Interviewer: The target is a methyltransferase type 11 domain-containing protein from Pseudomonadota.

Target sequence: MARVVRPGGRLVLAVWTPDGNVFGMFKVIKQYMPKPEGQPPASPFAWGNTERLMELLGDAFELRFERGTSYYREPDAKAAWRTFVEGYGPVQTLAGKLDAERRNRFESDFVAFHEEFQDELGITVPRDYLIVQGVRR

Starting minibinder: GKKYKLELKIDQFGGFMFLILEDVEEEIMTMDKREAAQAALELFMPKEEAKSLLSMLEDEEIEVYKEEIN

Predicted complex (target, then binder):
């Protein structure tokens, strides 16, 4: 399967960086998830690291890397909670499985995370990402 | 000649990935969603690791699009 991309073919990958605020938000969410037995990988996308991607792909592809920042904006941190709990399936499902005390703590911690990004215009959460472009050798 | 494109999107907490592969092997076009995702993930990891990752994902967390391009 290493030859799924033919020589001269192209790869474009977009991932959040592991040290960014998407993973910061995930750390909050993870506190309320059932603990998996055997400790599976913390994130399936810890590849948002150029050194790691060179190790994985550099022999088969000529790679170029670009970093960028996307911004998540809401009127306030409570709006972020509503957006996720009402519209993002995994958070909606998790919140629905928790008892009232744990759900209130989850909301409180989620809101507190986002309040760190409060300014005069609402919350603005920078979300760092990596774009990878490759050409198959 | 005919060329084929595969797009893979995986959406999990902290693990959002958007992958585009162009000029892929034709076999990709006959694969179902999870088979195509498996083939793409094997660029990044051994076969068994890709299988394990996909087994942890709900169908809604995996999106695959395939098309012929010229």
């Amino acid at each position: 399967m290493a030859r799924v991309v033919r020589p001269g073919g192209r790869l474009v990958l977009a991932v959040w960086t592991p040290d960014g605020n998407v993973f910061g938000m995930f750390k909050v969410i993870k506190q309320y998830m059932p603990k998996p037995e055997g400790q599976p990988p913390a994130s399936p996308f810890a590849w948002g690291n150029t050194e790691r991607l060179m190790e994985l792909l550099g022999d088969a592809f000529e790679l170029r890397f670009e970093r960028g920042t996307s911004y998540y904006r809401e009127p306030d941190a409570k709006a972020a909670w509503r957006t996720f709990v009402e519209g993002y399936g995994p958070v909606q499902t998790l919140a629905g499985k928790l008892d009232a005390e744990r759900r209130n703590r989850f909301e409180s911690d989620f809101v507190a995370f986002h309040e760190e990004f409060q300014d005069e215009l609402g919350i603005t959460v920078p979300r760092d990402y990596l774009i990878v472009q490759g050409v198959r050798r | 000649g005919k060329k084929y494109k595969l797009e893979l999107k995986i959406d999990q907490f902290g693990g959002f990935m958007f992958l585009i592969l162009e000029d892929v092997e034709e076999e990709i076009m006959t694969m179902d969603k999870r088979e195509a995702a498996q083939a793409a993930l094997e660029l990044f990891m051994p076969k068994e690791e890709a299988k394990s990752l996909l087994s942890m994902l709900e169908d809604e967390e995996i999106e695959v699009y395939k098309e012929e391009i010229n």

Designer: Every structure and binding outcome here is a prediction from a computed model, not a measurement.

Interviewer: The first variant is Glu25→Ile, in a binder loop. The glutamate makes a backbone hydrogen bond to target Val4 and rests against Val4 and Arg6. What happens?

Designer: The modelled interface is essentially unchanged, so the starting design remains the baseline. Isoleucine loses Arg6 but keeps both the bond and the packing with Val4, which may be what matters here.

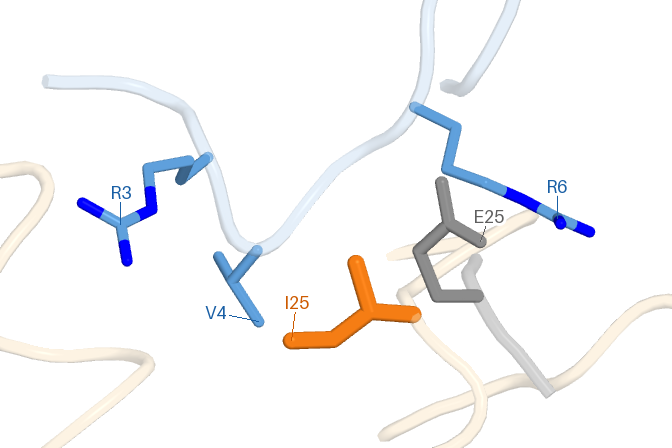
Binder Glu25→Ile beside target Arg3, Val4 and Arg6, with the old side chain gray, the new one orange and target residues blue. In every panel, a dashed line is a polar contact in that particular model; the text goes by what most predictions agree on, which may be fewer bonds.

Interviewer: What about Leu43→Phe, in the binder's second helix, where leucine touches target Val4 and Phe61?

Designer: The modelled interface deteriorates, and leucine stays. The ring keeps those partners and adds target Val5 and Leu57, while binder Glu22 and Glu25 gain salt bridges to target Arg10 and Arg6. Glu25 loses its packing against Arg6, but the contacts don't really explain the decline.

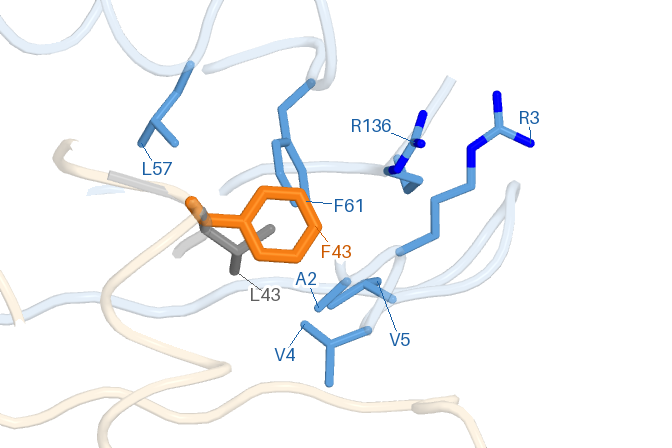
Leu43→Phe among target Val4, Val5, Leu57 and Phe61.

Interviewer: Now Asp11→Glu with Val24→Ala. Asp11, in the binder's first strand, hydrogen-bonds to target Tyr88, and Val24, in a loop, sits against target Val4.

Designer: This pair makes the modelled interface deteriorate and is dropped. Both new residues only graze the target, and binder Ile28 also loses Val4. The longer acid may misplace the hydrogen bond, or alanine may leave a gap; either could be responsible.

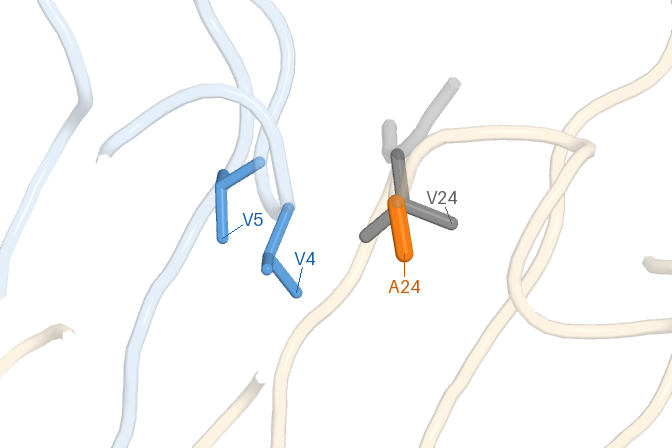
Val24→Ala near target Val4 and Val5.

Interviewer: Take Gly15→Gln with Met45→Asn. Gly15, in the binder's second strand, only brushes target Pro44 and Phe45, while Met45, in a loop, lies against target Trp47.

Designer: The modelled interface improves, and both mutations enter the baseline. Gln15 reaches target Phe23, Phe26 and Phe45, whereas Asn45 hardly meets Trp47. Filling the space beside those aromatic rings is a plausible reason, though neither mutation is tested alone.

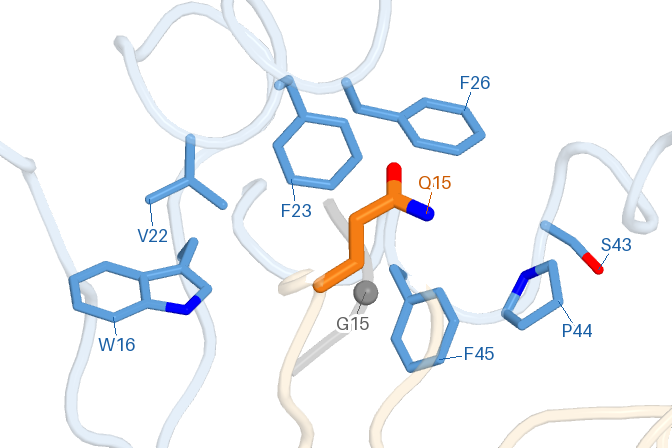
Gly15→Gln with target Phe23, Phe26, Pro44 and Phe45.

Interviewer: Further along that binder strand, Leu19 nestles against target Leu11 and Leu13. How does Leu19→Tyr fare?

Designer: The modelled interface deteriorates sharply, so leucine is retained. There is no reliable bound arrangement from which to read new contacts. A bulky ring with a polar hydroxyl probably fits poorly among these aliphatic side chains.

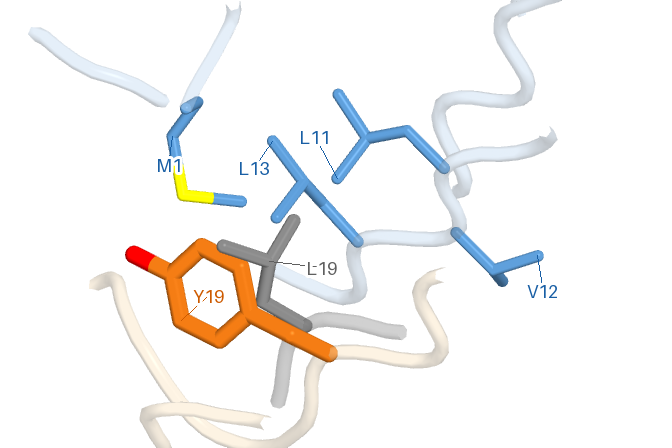
Leu19→Tyr with target Met1, Leu11, Val12 and Leu13.

Interviewer: Its neighbour Phe18 shares a backbone hydrogen bond with target Ala14. What does Phe18→Asp do?

Designer: It leaves the modelled interface about level and isn't adopted. Aspartate keeps the same bond. Side chains alternate faces along a strand, so this one likely points away from the core that binder Leu19 occupies.

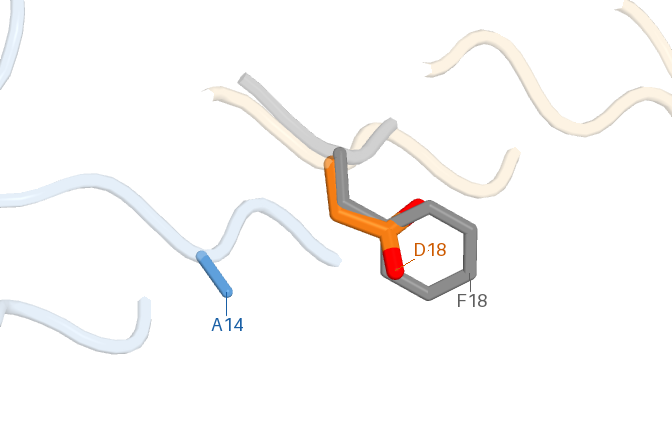
Phe18→Asp beside target Ala14.

Interviewer: In the binder's first strand, Gln12 leans on target Phe45. What about Gln12→Arg?

Designer: The modelled interface holds steady, as does the baseline. Arginine also lies against Phe45, so one long polar side chain seems to stand in for another, with no evident benefit from the charge.

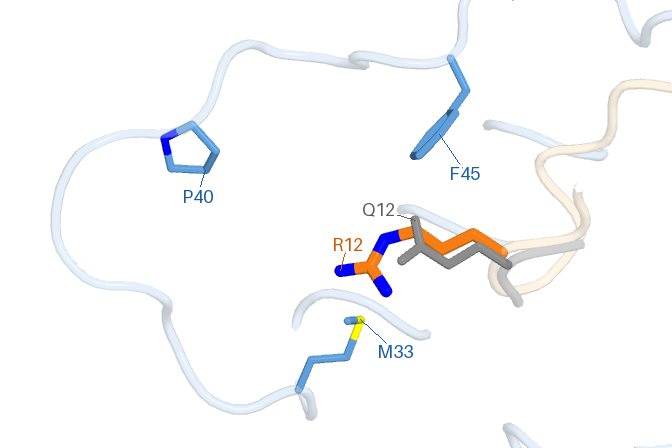
Gln12→Arg near target Met33, Pro40 and Phe45.

Interviewer: And Gln12→Tyr, replacing that same glutamine beside target Phe45?

Designer: With tyrosine the modelled interface improves, and Tyr12 joins the baseline. The ring settles against target Phe26 instead, and binder Asp11 adds packing to its hydrogen bond with target Tyr88. An aromatic face probably suits this hydrophobic patch better than a flexible polar chain.

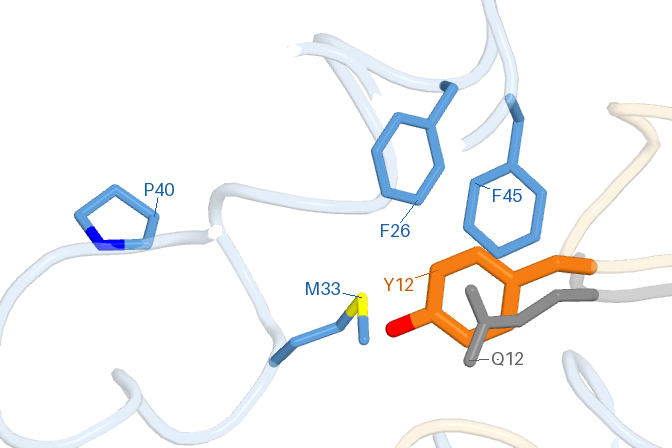
Gln12→Tyr with target Phe26, Met33, Pro40 and Phe45.

Interviewer: Consider Phe13→Met with Glu22→Arg. Phe13, in a binder loop, touches target Phe26, Ile29, Met33 and Pro90, and its backbone bonds to Tyr88. Glu22, in the second strand, pairs its backbone with target Arg10.

Designer: There is no real change in the modelled interface, and neither is kept. Methionine loses Ile29 and the Tyr88 bond but holds the rest, while Arg22 preserves the backbone pairing. A flexible hydrophobic residue can apparently cover much of the same patch, although the two mutations could offset each other.

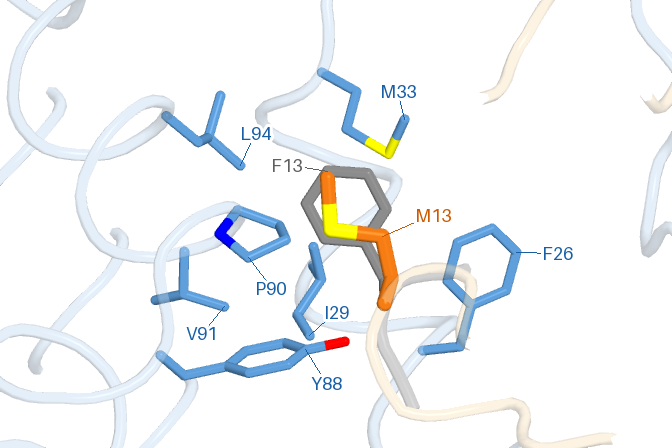
Phe13→Met among target Phe26, Ile29, Met33, Tyr88 and Pro90.

Interviewer: What about Glu22→Asp alone, at that backbone link to target Arg10?

Designer: The modelled interface comes out much the same, so glutamate stays. Aspartate keeps the link and adds a salt bridge to Arg10, while binder Asp11 and Met56 lose packing with target Tyr88 and Pro41. The bridge may be too exposed to water to add much.

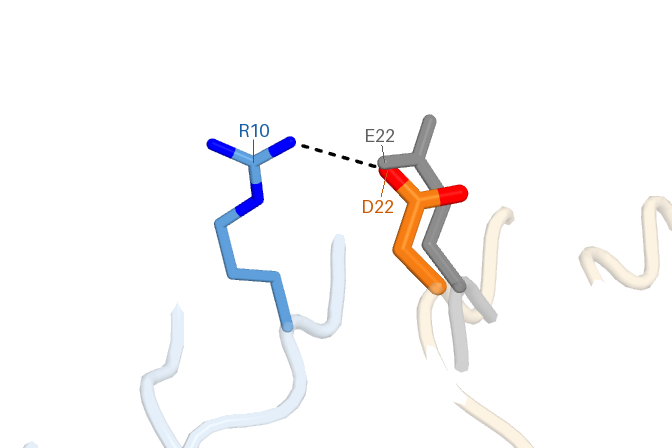
Glu22→Asp beside target Arg10.

Interviewer: Leu21, also in the binder's second strand, contacts target Val5 and Leu11. How does Leu21→Val do?

Designer: It makes little difference to the modelled interface and isn't carried forward. Valine reaches the same partners, and binder Leu43 now touches Val5 too. A smaller aliphatic residue that suits strands seems sufficient here.

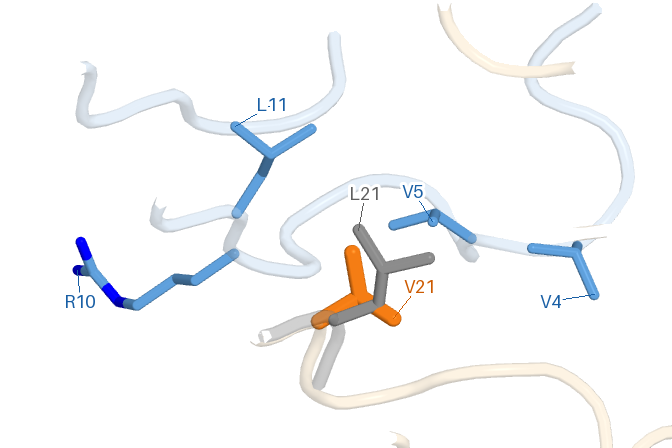
Leu21→Val near target Val4, Val5, Arg10 and Leu11.

Interviewer: Now Asp11→Met with Leu41→Asn. Asp11 hydrogen-bonds to and rests against target Tyr88; Leu41, in the binder's second helix, touches target Trp47.

Designer: The modelled interface deteriorates markedly, and both are discarded. Methionine touches Tyr88 without the hydrogen bond, and Asn41 has no lasting target contact. Binder Gly14 loses its bond to target Trp16, and Gln15 shifts from target Phe26 and Phe45 to Val22 and Met25. Asp11 may help position this whole turn, but Leu41→Asn could share the blame.

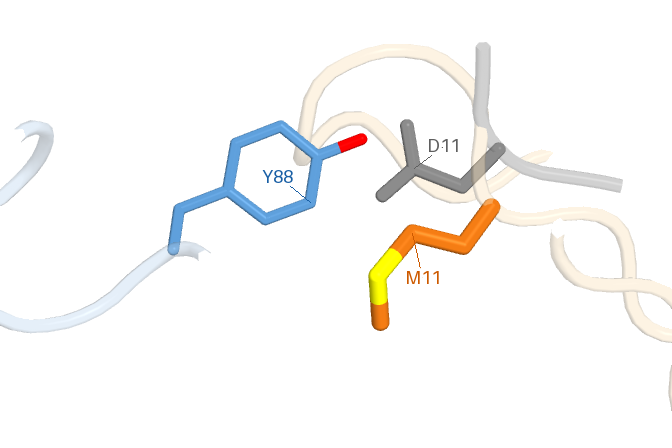
Asp11→Met beside target Tyr88.

Interviewer: What of Ile20→Leu with Phe44→Tyr? Ile20, in the binder's second strand, pairs its backbone with target Val12. Phe44, in the second helix, sits among target Leu13, Trp47, Leu53 and Leu57.

Designer: The modelled interface neither improves nor deteriorates appreciably, so the baseline stands. Leu20 keeps the pairing and adds packing with Val12, and Tyr44 adds target Leu56 to the old partners. Losses elsewhere, including binder Phe16's contact with target Trp16, may balance those gains.

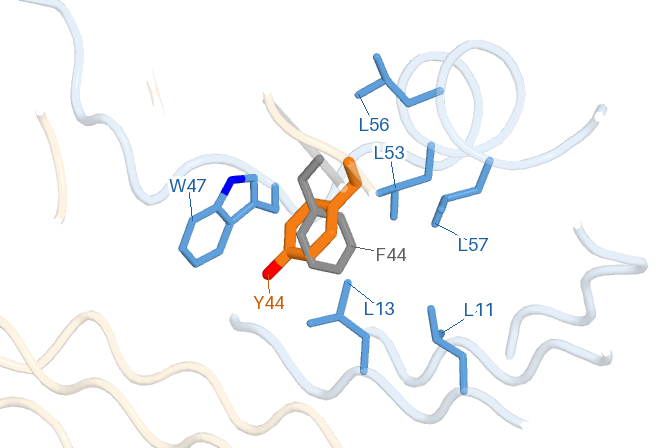
Phe44→Tyr among target Leu13, Trp47, Leu53, Leu56 and Leu57.

Interviewer: Leu43→Phe comes up again, on the current baseline, where leucine still touches target Val4 and Phe61.

Designer: This time the modelled interface is roughly unchanged, and leucine remains. The ring additionally reaches target Met1, Ala2, Val5 and Leu57, while binder Asp11 loses packing with target Tyr88. Its effect may depend on the rest of the binder, but in neither setting does the broader contact help.

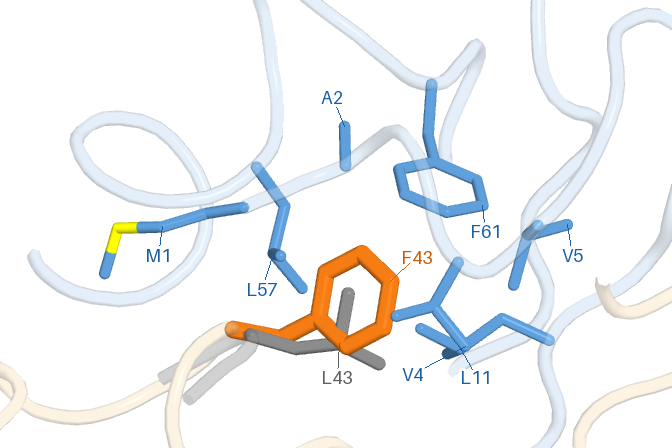
Leu43→Phe with target Met1, Ala2, Val4, Val5, Leu57 and Phe61.

Interviewer: Binder Phe16, in the second strand, lies against target Trp16. What happens with Phe16→Glu?

Designer: The modelled interface improves, and Glu16 becomes part of the baseline. Glutamate hydrogen-bonds to Trp16, and binder Met17 gains target Phe45, although binder Val24 and Leu41 lose target Val4 and Trp47. Tryptophan offers a hydrogen-bond donor as well as a ring, so a polar partner may suit this spot better.

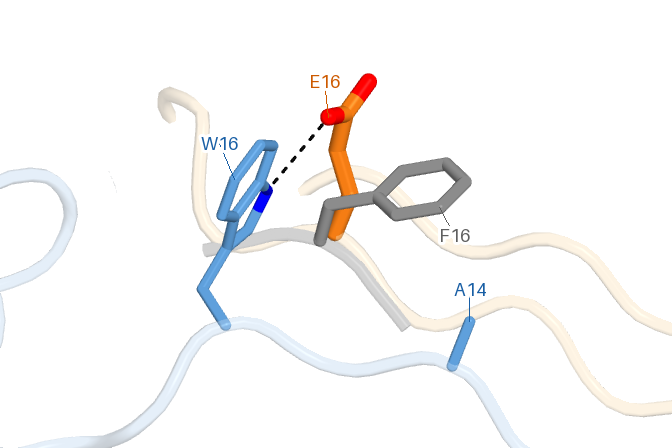
Phe16→Glu beside target Ala14 and Trp16.

Interviewer: Consider Asp23→Asn with Tyr65→Ile. Asp23, in a binder loop, meets target Arg6 through a backbone bond, packing and a salt bridge. Tyr65, in the third strand, has no persistent target contact.

Designer: The modelled interface stays about where it is, and neither is adopted. Asparagine gives up the salt bridge but keeps the rest, and Ile65 stays clear of the target. The charge pairing looks dispensable, though contacts also shift elsewhere.

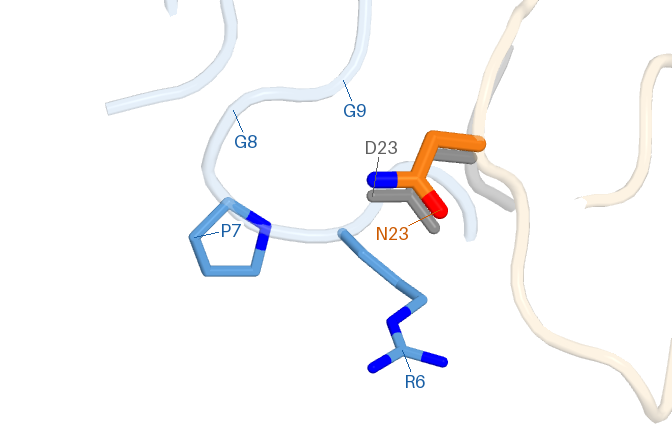
Asp23→Asn near target Arg6, Pro7, Gly8 and Gly9.

Interviewer: Ser52, in the binder's third helix, makes no consistent contact with the target. What about Ser52→Arg?

Designer: No meaningful shift appears in the modelled interface, so serine stays. Arginine only skims target Pro40, probably too peripheral a contact to matter.

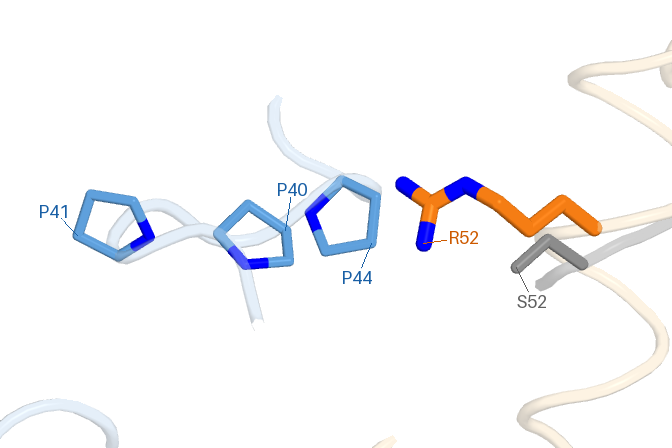
Ser52→Arg near target Pro40, Pro41 and Pro44.

Interviewer: Now Tyr12→Trp with Glu22→Gln. In this baseline, Tyr12 touches target Phe26 and Pro44, and Glu22 has its backbone bond to target Arg10.

Designer: The modelled interface is comparable, and the pair is set aside. Tryptophan keeps Phe26 and trades Pro44 for Met33 and Phe45, while Gln22 keeps the bond. That fits a preference for an aromatic residue at binder position 12, with no clear reward for a larger one.

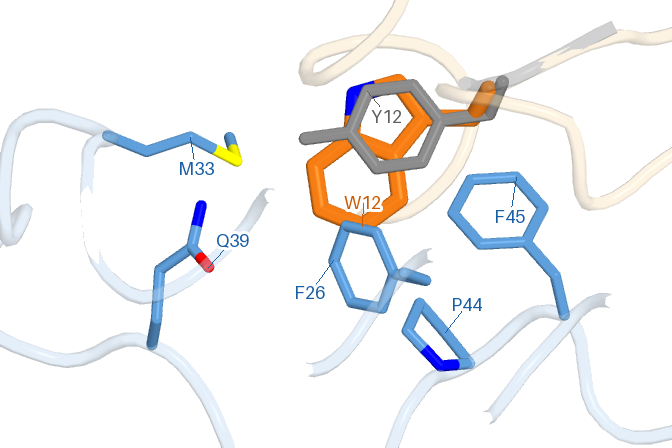
Tyr12→Trp with target Phe26, Met33, Pro44 and Phe45.

Interviewer: And Glu22→Asp on this baseline, where glutamate still pairs its backbone with target Arg10?

Designer: Again the modelled interface hardly moves, and glutamate stays. Aspartate keeps the backbone bond, this time without a salt bridge. Every residue tried here preserves that bond, suggesting it matters more than the charge.

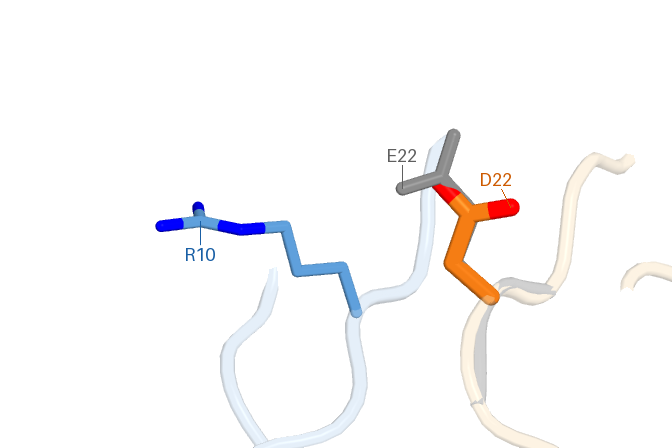
Glu22→Asp next to target Arg10.

Interviewer: Which design comes out best overall?

Designer: The one carrying Gln12→Tyr, Gly15→Gln, Phe16→Glu and Met45→Asn. Its modelled interface is much improved over the start, and the arrangement is predicted with confidence.

Final minibinder: GKKYKLELKIDYFGQEMFLILEDVEEEIMTMDKREAAQAALELFNPKEEAKSLLSMLEDEEIEVYKEEIN

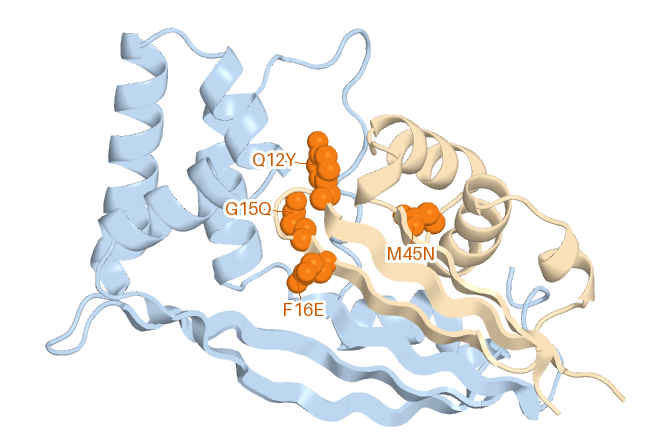
The whole final complex, with the target pale blue, the binder pale orange and side chains that differ from the start as orange spheres.

Interviewer: So what does this target want from a binder?

Designer: The predictions favor a strand paired along the target's own, with binder positions 18, 20 and 22 bonding through their backbones to target Ala14, Val12 and Arg10, and positions 23 and 25 continuing to Arg6 and Val4. These tolerate the side-chain changes tried. Between them, binder Met17, Leu19 and Leu21 supply hydrophobic packing, supported by Leu43 and Phe44 from the helix. Valine serves at 21, and tyrosine appears acceptable at 44.

Around the binder's turn, they favor an aromatic residue at 12 and a sizeable hydrophobic one at 13, facing target Phe26, plus glutamate at 16 to bond with target Trp16. Gln15, among the target's phenylalanines, and Asn45, which bonds to target Trp47 in the final model, are supported only as a pair.

The clearest thing to avoid is tyrosine at binder position 19. Asp11 is safest left bonded to target Tyr88, since both variants replacing it deteriorate, though each carries another mutation. Phenylalanine at 43 and an added salt bridge at 22 bring no predicted gain in binding.